# Side-chain substitutions in a nanobody against a YdhG-like protein

The target is a YdhG-like domain-containing protein.

Target sequence: MSNDWRATRVDEVRSLIVRAEPDITEEVKWRKPSNPDGVPTFSLDGLVLTLETYKDKIKVTFAKGASLPDPAKVFNASLDAGTRRAIDLKESDVLDPEAFVALVQAAVAVNRE

Starting nanobody, numbered sequentially along the chain: QVQLVESGGGLVQAGDSLRLSCAASGRTSGTLGAGWFRQALGKEREFVAVIYFFGDLTYYTDSVKGRFTISRDNAKNTVYLQMNSLKPEDTAVYYCARTLILSISRRGSEELYNYWGQGTQVTVSS

Backbone model:
């Protein structure tokens, strides 16, 4: 069992994603020689988000994040991107679980429009 | 690149218990869950149970709920199926499987499972 805080945080995020949308599918995509492990992707009627592990953070990227209401200001990265928005989580950062669940649900609703 | 070996099958009487084991070897990184399926003679293979490794989240087919328990030992790369109160209708070849895909709603769909063992026979006499 890894003592790595990033592995624990990734599992916490997975739990919130599944809570928000139990029908969501996770699979690894975009394997390439520069990243042979690829990127965990979450889809339901289209791409919803990706979940990436970096040296000092976890990055959750919503493919259509710019289209989502974000009253709690959960997004804190990629704020100037045309369509996507991201959440960078460092070790001490706190993720609001109810606000995150709402973002996932909203992202799935956008895919269904 | 993942090899799965089931063990623990055998011939038992109705009401008995058995524990099946599924040892994994090779590159197991990236697998998100493990399941058990079974195939009775002359029937299609059917879903029995799955454990997803994040949070050890478990699901069972209705006919085994309360009798079967899926569990894992991460240190040994092994998944177990504890089968209690066995019935003759539990007679089947039991297959373990591993998935790279998380999909709770489609957890019983065998095409989502990427690696399979060779099976172990469980026979329950009346």
């Amino acid at each position: 069992m890894s003592n790595d805080w990033r592995a624990t945080r990734v599992d916490e995020v997975r739990s919130l994603i599944v809570r928000a949308e139990p029908d969501i599918t996770e699979e690894v995509k975009w394997r390439k020689p520069s990243n042979p492990d690829g990127v965990p992707t979450f889809s339901l009627d289209g791409l919803v988000l990706t979940l990436e592990t970096y040296k000092d953070k976890i990055k959750v990227t919503f493919a259509k994040g710019a289209s989502l209401p974000d009253p709690a200001k959960v997004f804190n990265a990629s704020l100037d991107a045309g369509t996507r928005r991201a959440i960078d989580l460092k070790e001490s950062d706190v993720l609001d679980p109810e606000a995150f669940v709402a973002l996932v649900q909203a992202a799935v609703a956008v895919n269904r429009e | 690149q993942v090899q799965l070996v089931e063990s623990g099958g055998g011939l038992v009487q109705a009401g008995d218990s058995l524990r099946l084991s599924c040892a994994a070897s090779g590159r197991t990184s990236g697998t998100l869950g493990a399941g058990w399926f079974r195939q009775a003679l002359g029937k299609e293979r059917e879903f029995v149970a799955v454990i997803y490794f994040f949070g050890d989240l478990t699901y069972y087919t209705d006919s085994v709920k309360g009798r079967f328990t899926i569990s894992r030992d991460n240190a040994k790369n092994t998944v177990y199926l504890q089968m209690n109160s066995l019935k003759p209708e539990d007679t089947a070849v039991y297959y373990c499987a591993r998935t790279l895909i998380l999909s709770i709603s489609r957890r019983g769909s065998e095409e989502l499972y990427n690696y399979w063992g060779q099976g172990t026979q469980v026979t329950v006499s009346s």

Nothing here was measured experimentally: all structures and binding effects are computational predictions.

## 1. Isoleucine 104 to phenylalanine

The nanobody's Ile104, in CDR3, rests against Val18 on a target helix. Changing it to phenylalanine gives a mutant that scores far below the starting sequence, with no reliable bound arrangement. Both side chains are hydrophobic, so the ring's size or shape may be the obstacle. The starting sequence remains the working design, the one each mutant is built on and compared with.

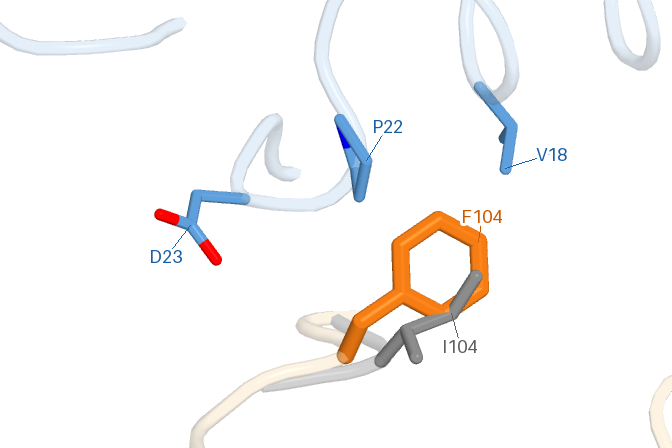
Isoleucine 104 (gray) to phenylalanine (orange), overlaid on the earlier pose, with target Val18, Pro22 and Asp23 in blue. In every panel, a dashed line is a polar contact in that particular model; the discussion ignores those that don't recur across predictions.

## 2. Leucine 102 to isoleucine

Leu102 in CDR3 makes a backbone-to-backbone hydrogen bond with Glu26 on a target strand. With isoleucine here, the mutant underperforms badly in silico and cannot be placed on the target with confidence. Although the two residues are isomers, leucine's particular shape may help seat this stretch of the loop.

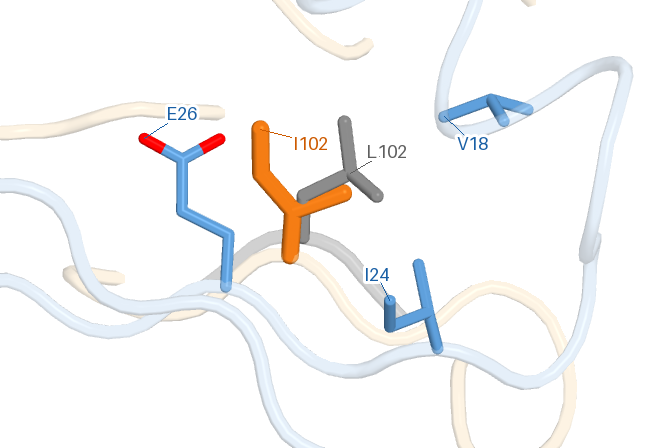
Leucine 102 to isoleucine, beside target Val18, Ile24 and Glu26.

## 3. Glycine 55 to serine

Gly55 in CDR2 has no lasting contact with the target, and this mutant puts serine in its place. It outperforms the working design in silico, so Ser55 is carried forward. The serine just grazes the target's helical Ser15. A small polar group may suit that neighbor, or losing a flexible glycine may steady the loop.

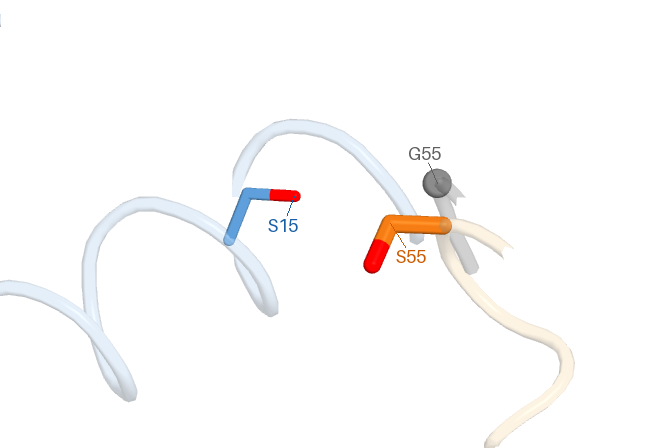
Glycine 55 to serine, near target Ser15.

## 4. Serine 105 to tyrosine

Ser105 in CDR3 lies against Asp23 in a target loop. The tyrosine substitution scores far below the working design and is dropped. Tyrosine still leans on Asp23, so the contacts leave the decline unexplained; a compact hydroxyl side chain may simply fit better beside the aspartate.

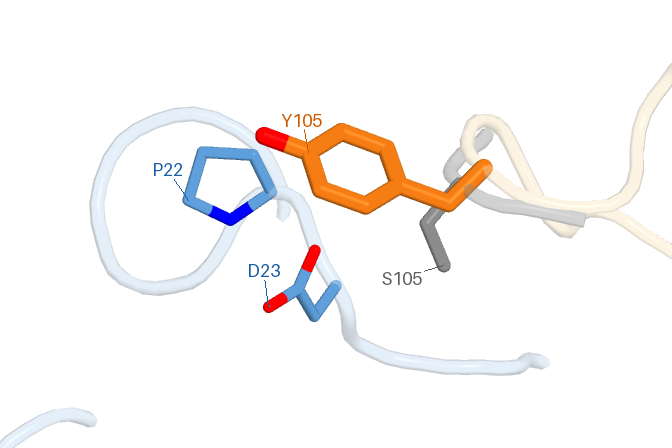
Serine 105 to tyrosine, with target Pro22 and Asp23.

## 5. Leucine 102 to glutamine

Here the nanobody's Leu102, backbone partner of target Glu26, becomes polar glutamine. The mutant underperforms in silico by a wide margin. The backbone bond survives, and CDR3 even adds contacts: Ser103 packs against and hydrogen-bonds to target Thr25, while Ile104 meets target Pro22. However, Phe54 in CDR2 loses its packing against target Ser15. Leucine's nonpolar side chain probably contributes something these additions cannot replace.

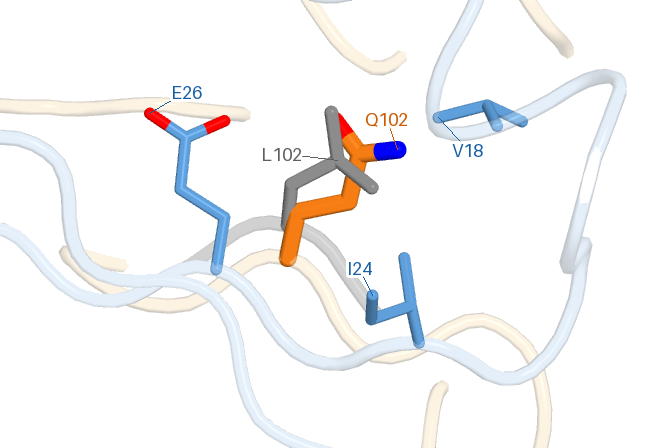
Leucine 102 to glutamine, alongside target Val18, Ile24 and Glu26.

## 6. Leucine 32 to phenylalanine

Leu32 in CDR1 presses against the target's Glu26. Swapping it for phenylalanine yields a mutant that scores below the working design. The ring keeps that contact, and the nanobody's Leu102 now packs against target Arg14 and Glu26, but its Phe54 loses target Val18. The bulkier residue seems to shift the fit, trading away a useful hydrophobic contact.

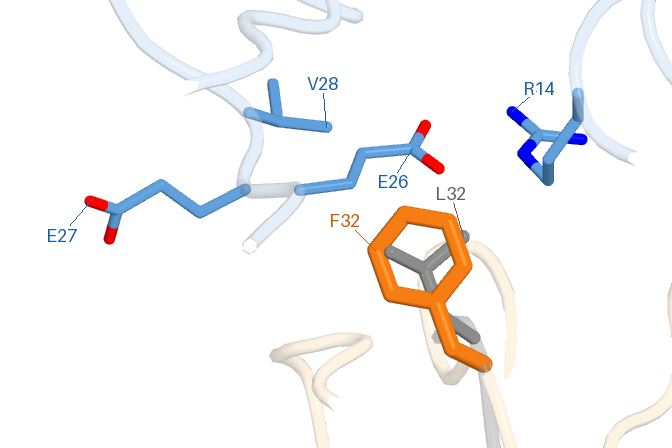
Leucine 32 to phenylalanine, with target Arg14, Glu26, Glu27 and Val28.

## 7. Serine 29 to glycine

Ser29 in CDR1, which makes no consistent target contact, is trimmed to glycine. The mutant scores about level with the working design, which keeps its serine. Glycine does not engage the target either, suggesting that this side chain matters little to the interface.

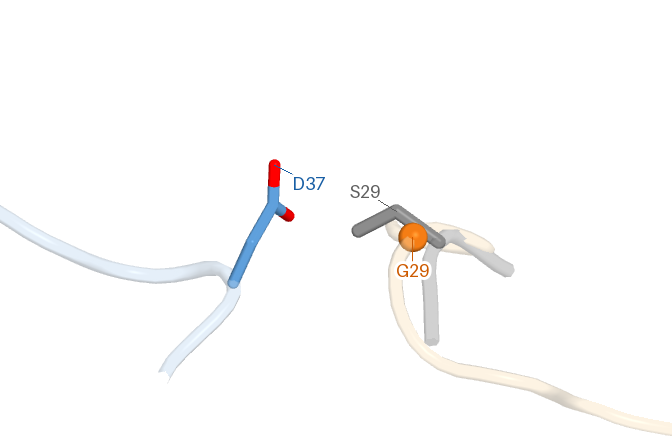
Serine 29 to glycine, shown with target Asp37.

## 8. Leucine 32 to threonine

This substitution replaces the nanobody's Leu32, which lies against target Glu26, with shorter, more polar threonine. In silico, the mutant underperforms severely. Thr32 has no stable target contact and probably lacks the reach to cover the glutamate's nonpolar stem. Together with the phenylalanine result, this points to a need for a medium-sized hydrophobic residue.

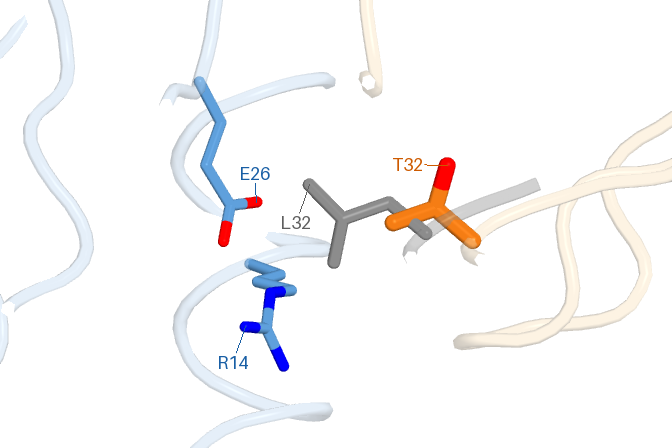
Leucine 32 to threonine, with target Arg14 and Glu26.

## 9. Serine 103 to tryptophan

Ser103 in CDR3 only brushes the target's Ile24 and Thr25. Introducing tryptophan sends the mutant far below the working design in score. The new side chain does pack against Thr25, but a large aromatic group may be awkward where the loop runs close to this polar strand residue. Added contact alone does not ensure stronger predicted binding.

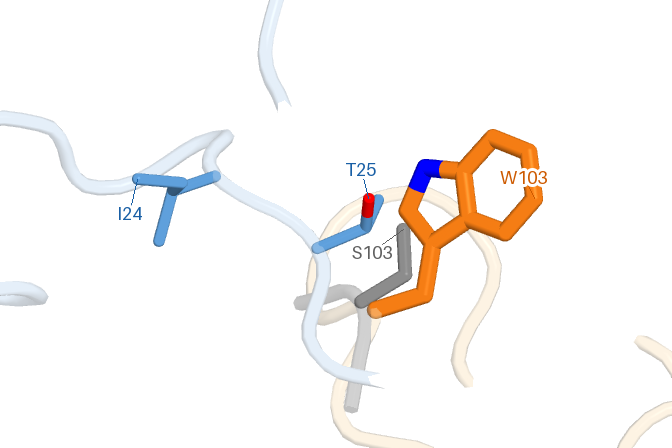
Serine 103 to tryptophan, beside target Ile24 and Thr25.

## 10. Leucine 32 to glycine and phenylalanine 54 to methionine

The nanobody's Leu32 contacts target Glu26, while its Phe54 spreads across Asp11, Arg14, Ser15 and Val18 on the target helix. Changing them to glycine and methionine, respectively, produces a mutant that greatly underperforms in silico and has no dependable docked structure. Glycine removes a packing side chain, and methionine replaces a broad ring with a flexible chain. Either could be responsible.

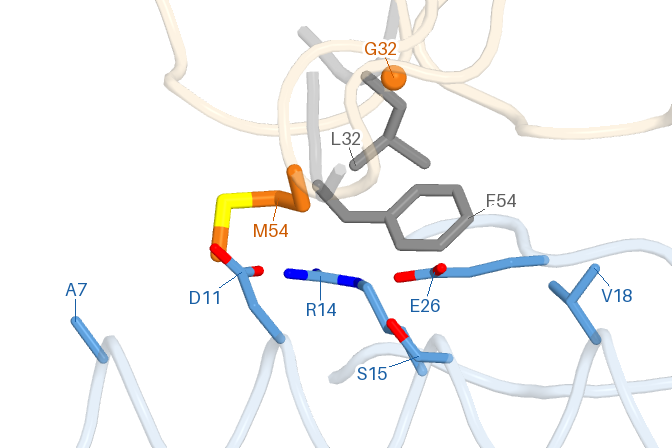
Leucine 32 to glycine and phenylalanine 54 to methionine, overlaid on the earlier pose, with target Asp11, Arg14, Ser15, Val18 and Glu26.

## 11. Serine 55 to arginine

Ser55 in CDR2, lightly touching target Ser15, gives way to arginine. This mutant scores far below the working design, and its position on the target is uncertain. A positive charge might seem suited to the target's nearby Asp11 and Glu12, but the long side chain may not fit so close to the helix.

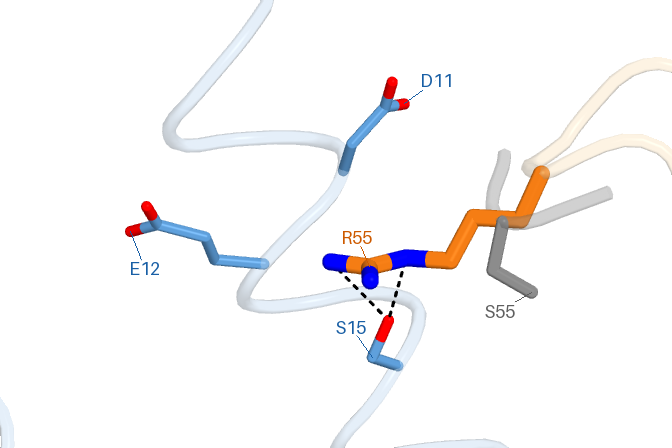
Serine 55 to arginine, near target Asp11, Glu12 and Ser15.

## 12. Leucine 32 to alanine and leucine 102 to phenylalanine

Both nanobody leucines engage target Glu26, Leu32 by packing and Leu102 through its backbone. The first shrinks to alanine and the second grows to phenylalanine. The pair underperforms heavily in silico, yielding no trustworthy complex. The separate effects are unknown, but extra bulk at one position apparently does not make up for its removal at the other.

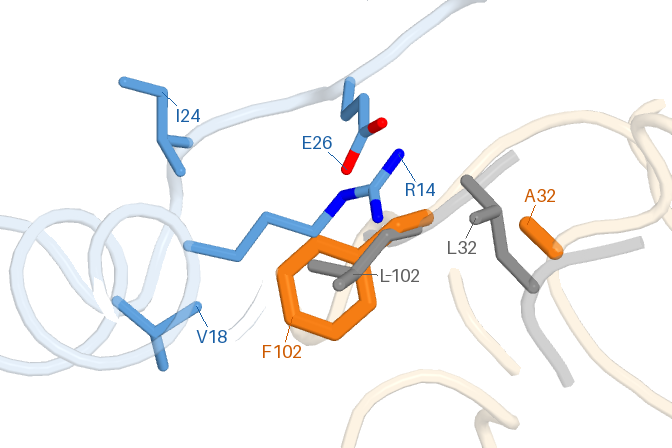
Leucine 32 to alanine and leucine 102 to phenylalanine, with target Arg14, Val18, Ile24 and Glu26.

## 13. Isoleucine 101 to leucine

Ile101 in CDR3 skims the target strand at Thr25, Glu26 and Glu27. With leucine instead, the mutant scores far below the working design and no convincing binding mode emerges. Such light contacts do not account for the drop. Isoleucine branches next to the backbone and favors extended conformations, so it may help hold the loop in shape.

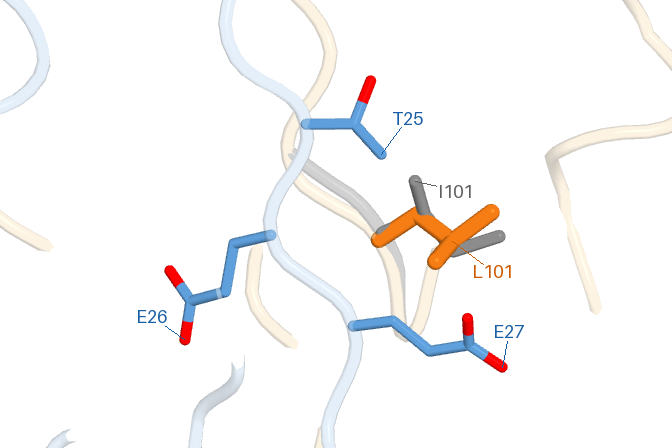
Isoleucine 101 to leucine, along target Thr25, Glu26 and Glu27.

## 14. Glycine 30 to serine and tyrosine 52 to tryptophan

Neither Gly30 in CDR1 nor Tyr52 in CDR2 has a persistent target contact. They become serine and tryptophan, respectively. The mutant scores above the working design, and both substitutions are kept. The new residues make no persistent contact either, so the gain may come from better-supported loops. Neither substitution can be credited alone.

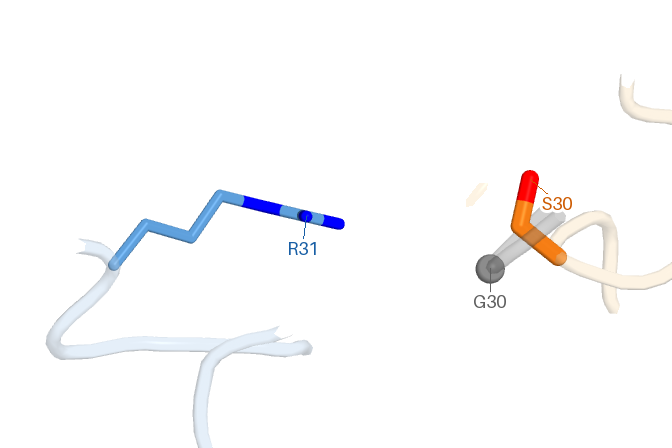
Glycine 30 to serine, shown with target Arg31.

## 15. Serine 55 to glycine and isoleucine 104 to tryptophan

In the working design, Ser55 grazes target Ser15, and Ile104 only lightly meets target Val18 and Pro22. This mutant restores glycine at 55 and puts tryptophan at 104. It underperforms sharply in silico, without a credible bound orientation. Both substitutions may contribute, since glycine undoes an earlier gain and tryptophan again places a ring where phenylalanine fared poorly.

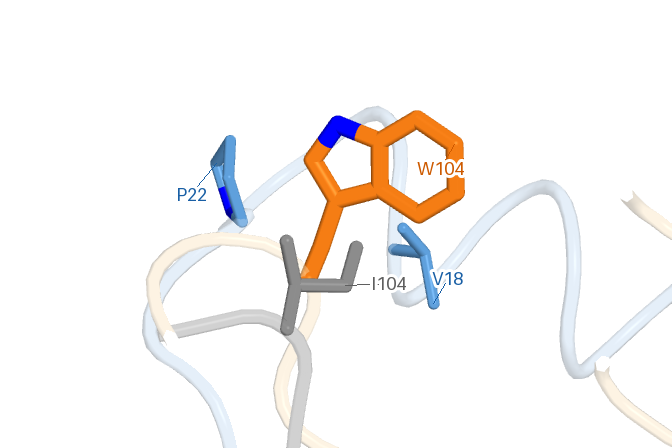
Isoleucine 104 to tryptophan, near target Val18 and Pro22.

## 16. Serine 103 to asparagine

The nanobody's Ser103, in faint contact with target Ile24 and Thr25, becomes asparagine. The mutant outperforms the working design in silico and replaces it. Asn103 hydrogen-bonds to the target's Thr25 and to the backbone of Asp23. Next door, Ile104 now packs against target Val18 and Pro22 and forms a backbone-to-backbone hydrogen bond with Pro22. The compact amide probably reaches polar partners that serine only approaches, without tryptophan's bulk, and helps settle the loop.

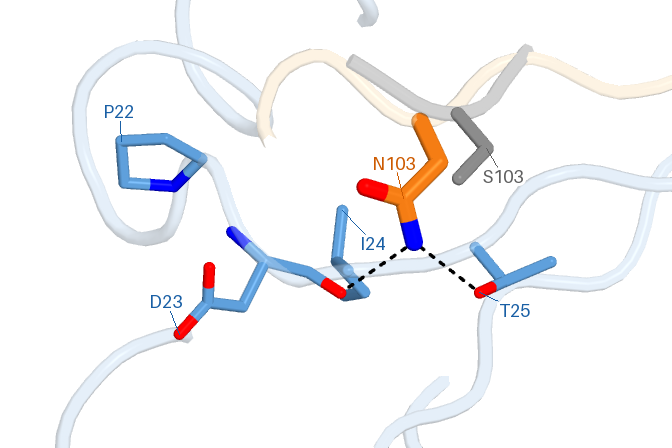
Serine 103 to asparagine, with target Pro22, Asp23, Ile24 and Thr25.

## What the predictions favor

The best design overall carries Ser30, Trp52, Ser55 and Asn103. It scores far above the starting nanobody, and its interface is predicted with confidence.

Final sequence: QVQLVESGGGLVQAGDSLRLSCAASGRTSSTLGAGWFRQALGKEREFVAVIWFFSDLTYYTDSVKGRFTISRDNAKNTVYLQMNSLKPEDTAVYYCARTLILNISRRGSEELYNYWGQGTQVTVSS

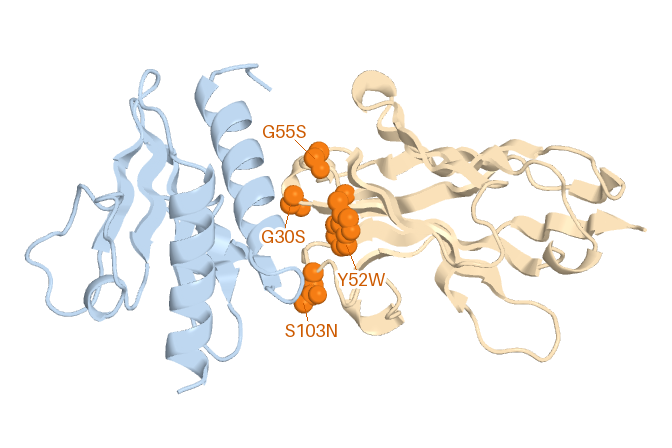
The final complex, with the target pale blue, the nanobody pale orange and side chains that differ from the start as orange spheres.

The predictions favor a CDR3 that follows the target from Pro22 to Glu26 with closely matched side chains. On the nanobody, that means isoleucine at 101, leucine at 102 with its backbone bonded to target Glu26, and a compact amide at 103 for target Asp23 and Thr25. Aliphatic Ile104 covers target Val18 and Pro22, while small, polar Ser105 hydrogen-bonds to target Asp23 and the Pro22 backbone.

Outside CDR3, they favor a medium-sized hydrophobic residue at 32 against target Glu26 and a small serine at 55. Phe54 covers the target helix from Asp11 to Val18, though it is never changed alone. Ser30 and Trp52 help as a pair without steady contact. The nanobody's Arg27 lies near the target's Arg31, a possible repulsion that remains untested.

The substitutions to avoid, by these predictions, are aromatic rings at 103 to 105, arginine at 55, and replacements for Leu32, Ile101 or Leu102. At 101 and 102, even exchanging leucine and isoleucine is predicted to be very costly.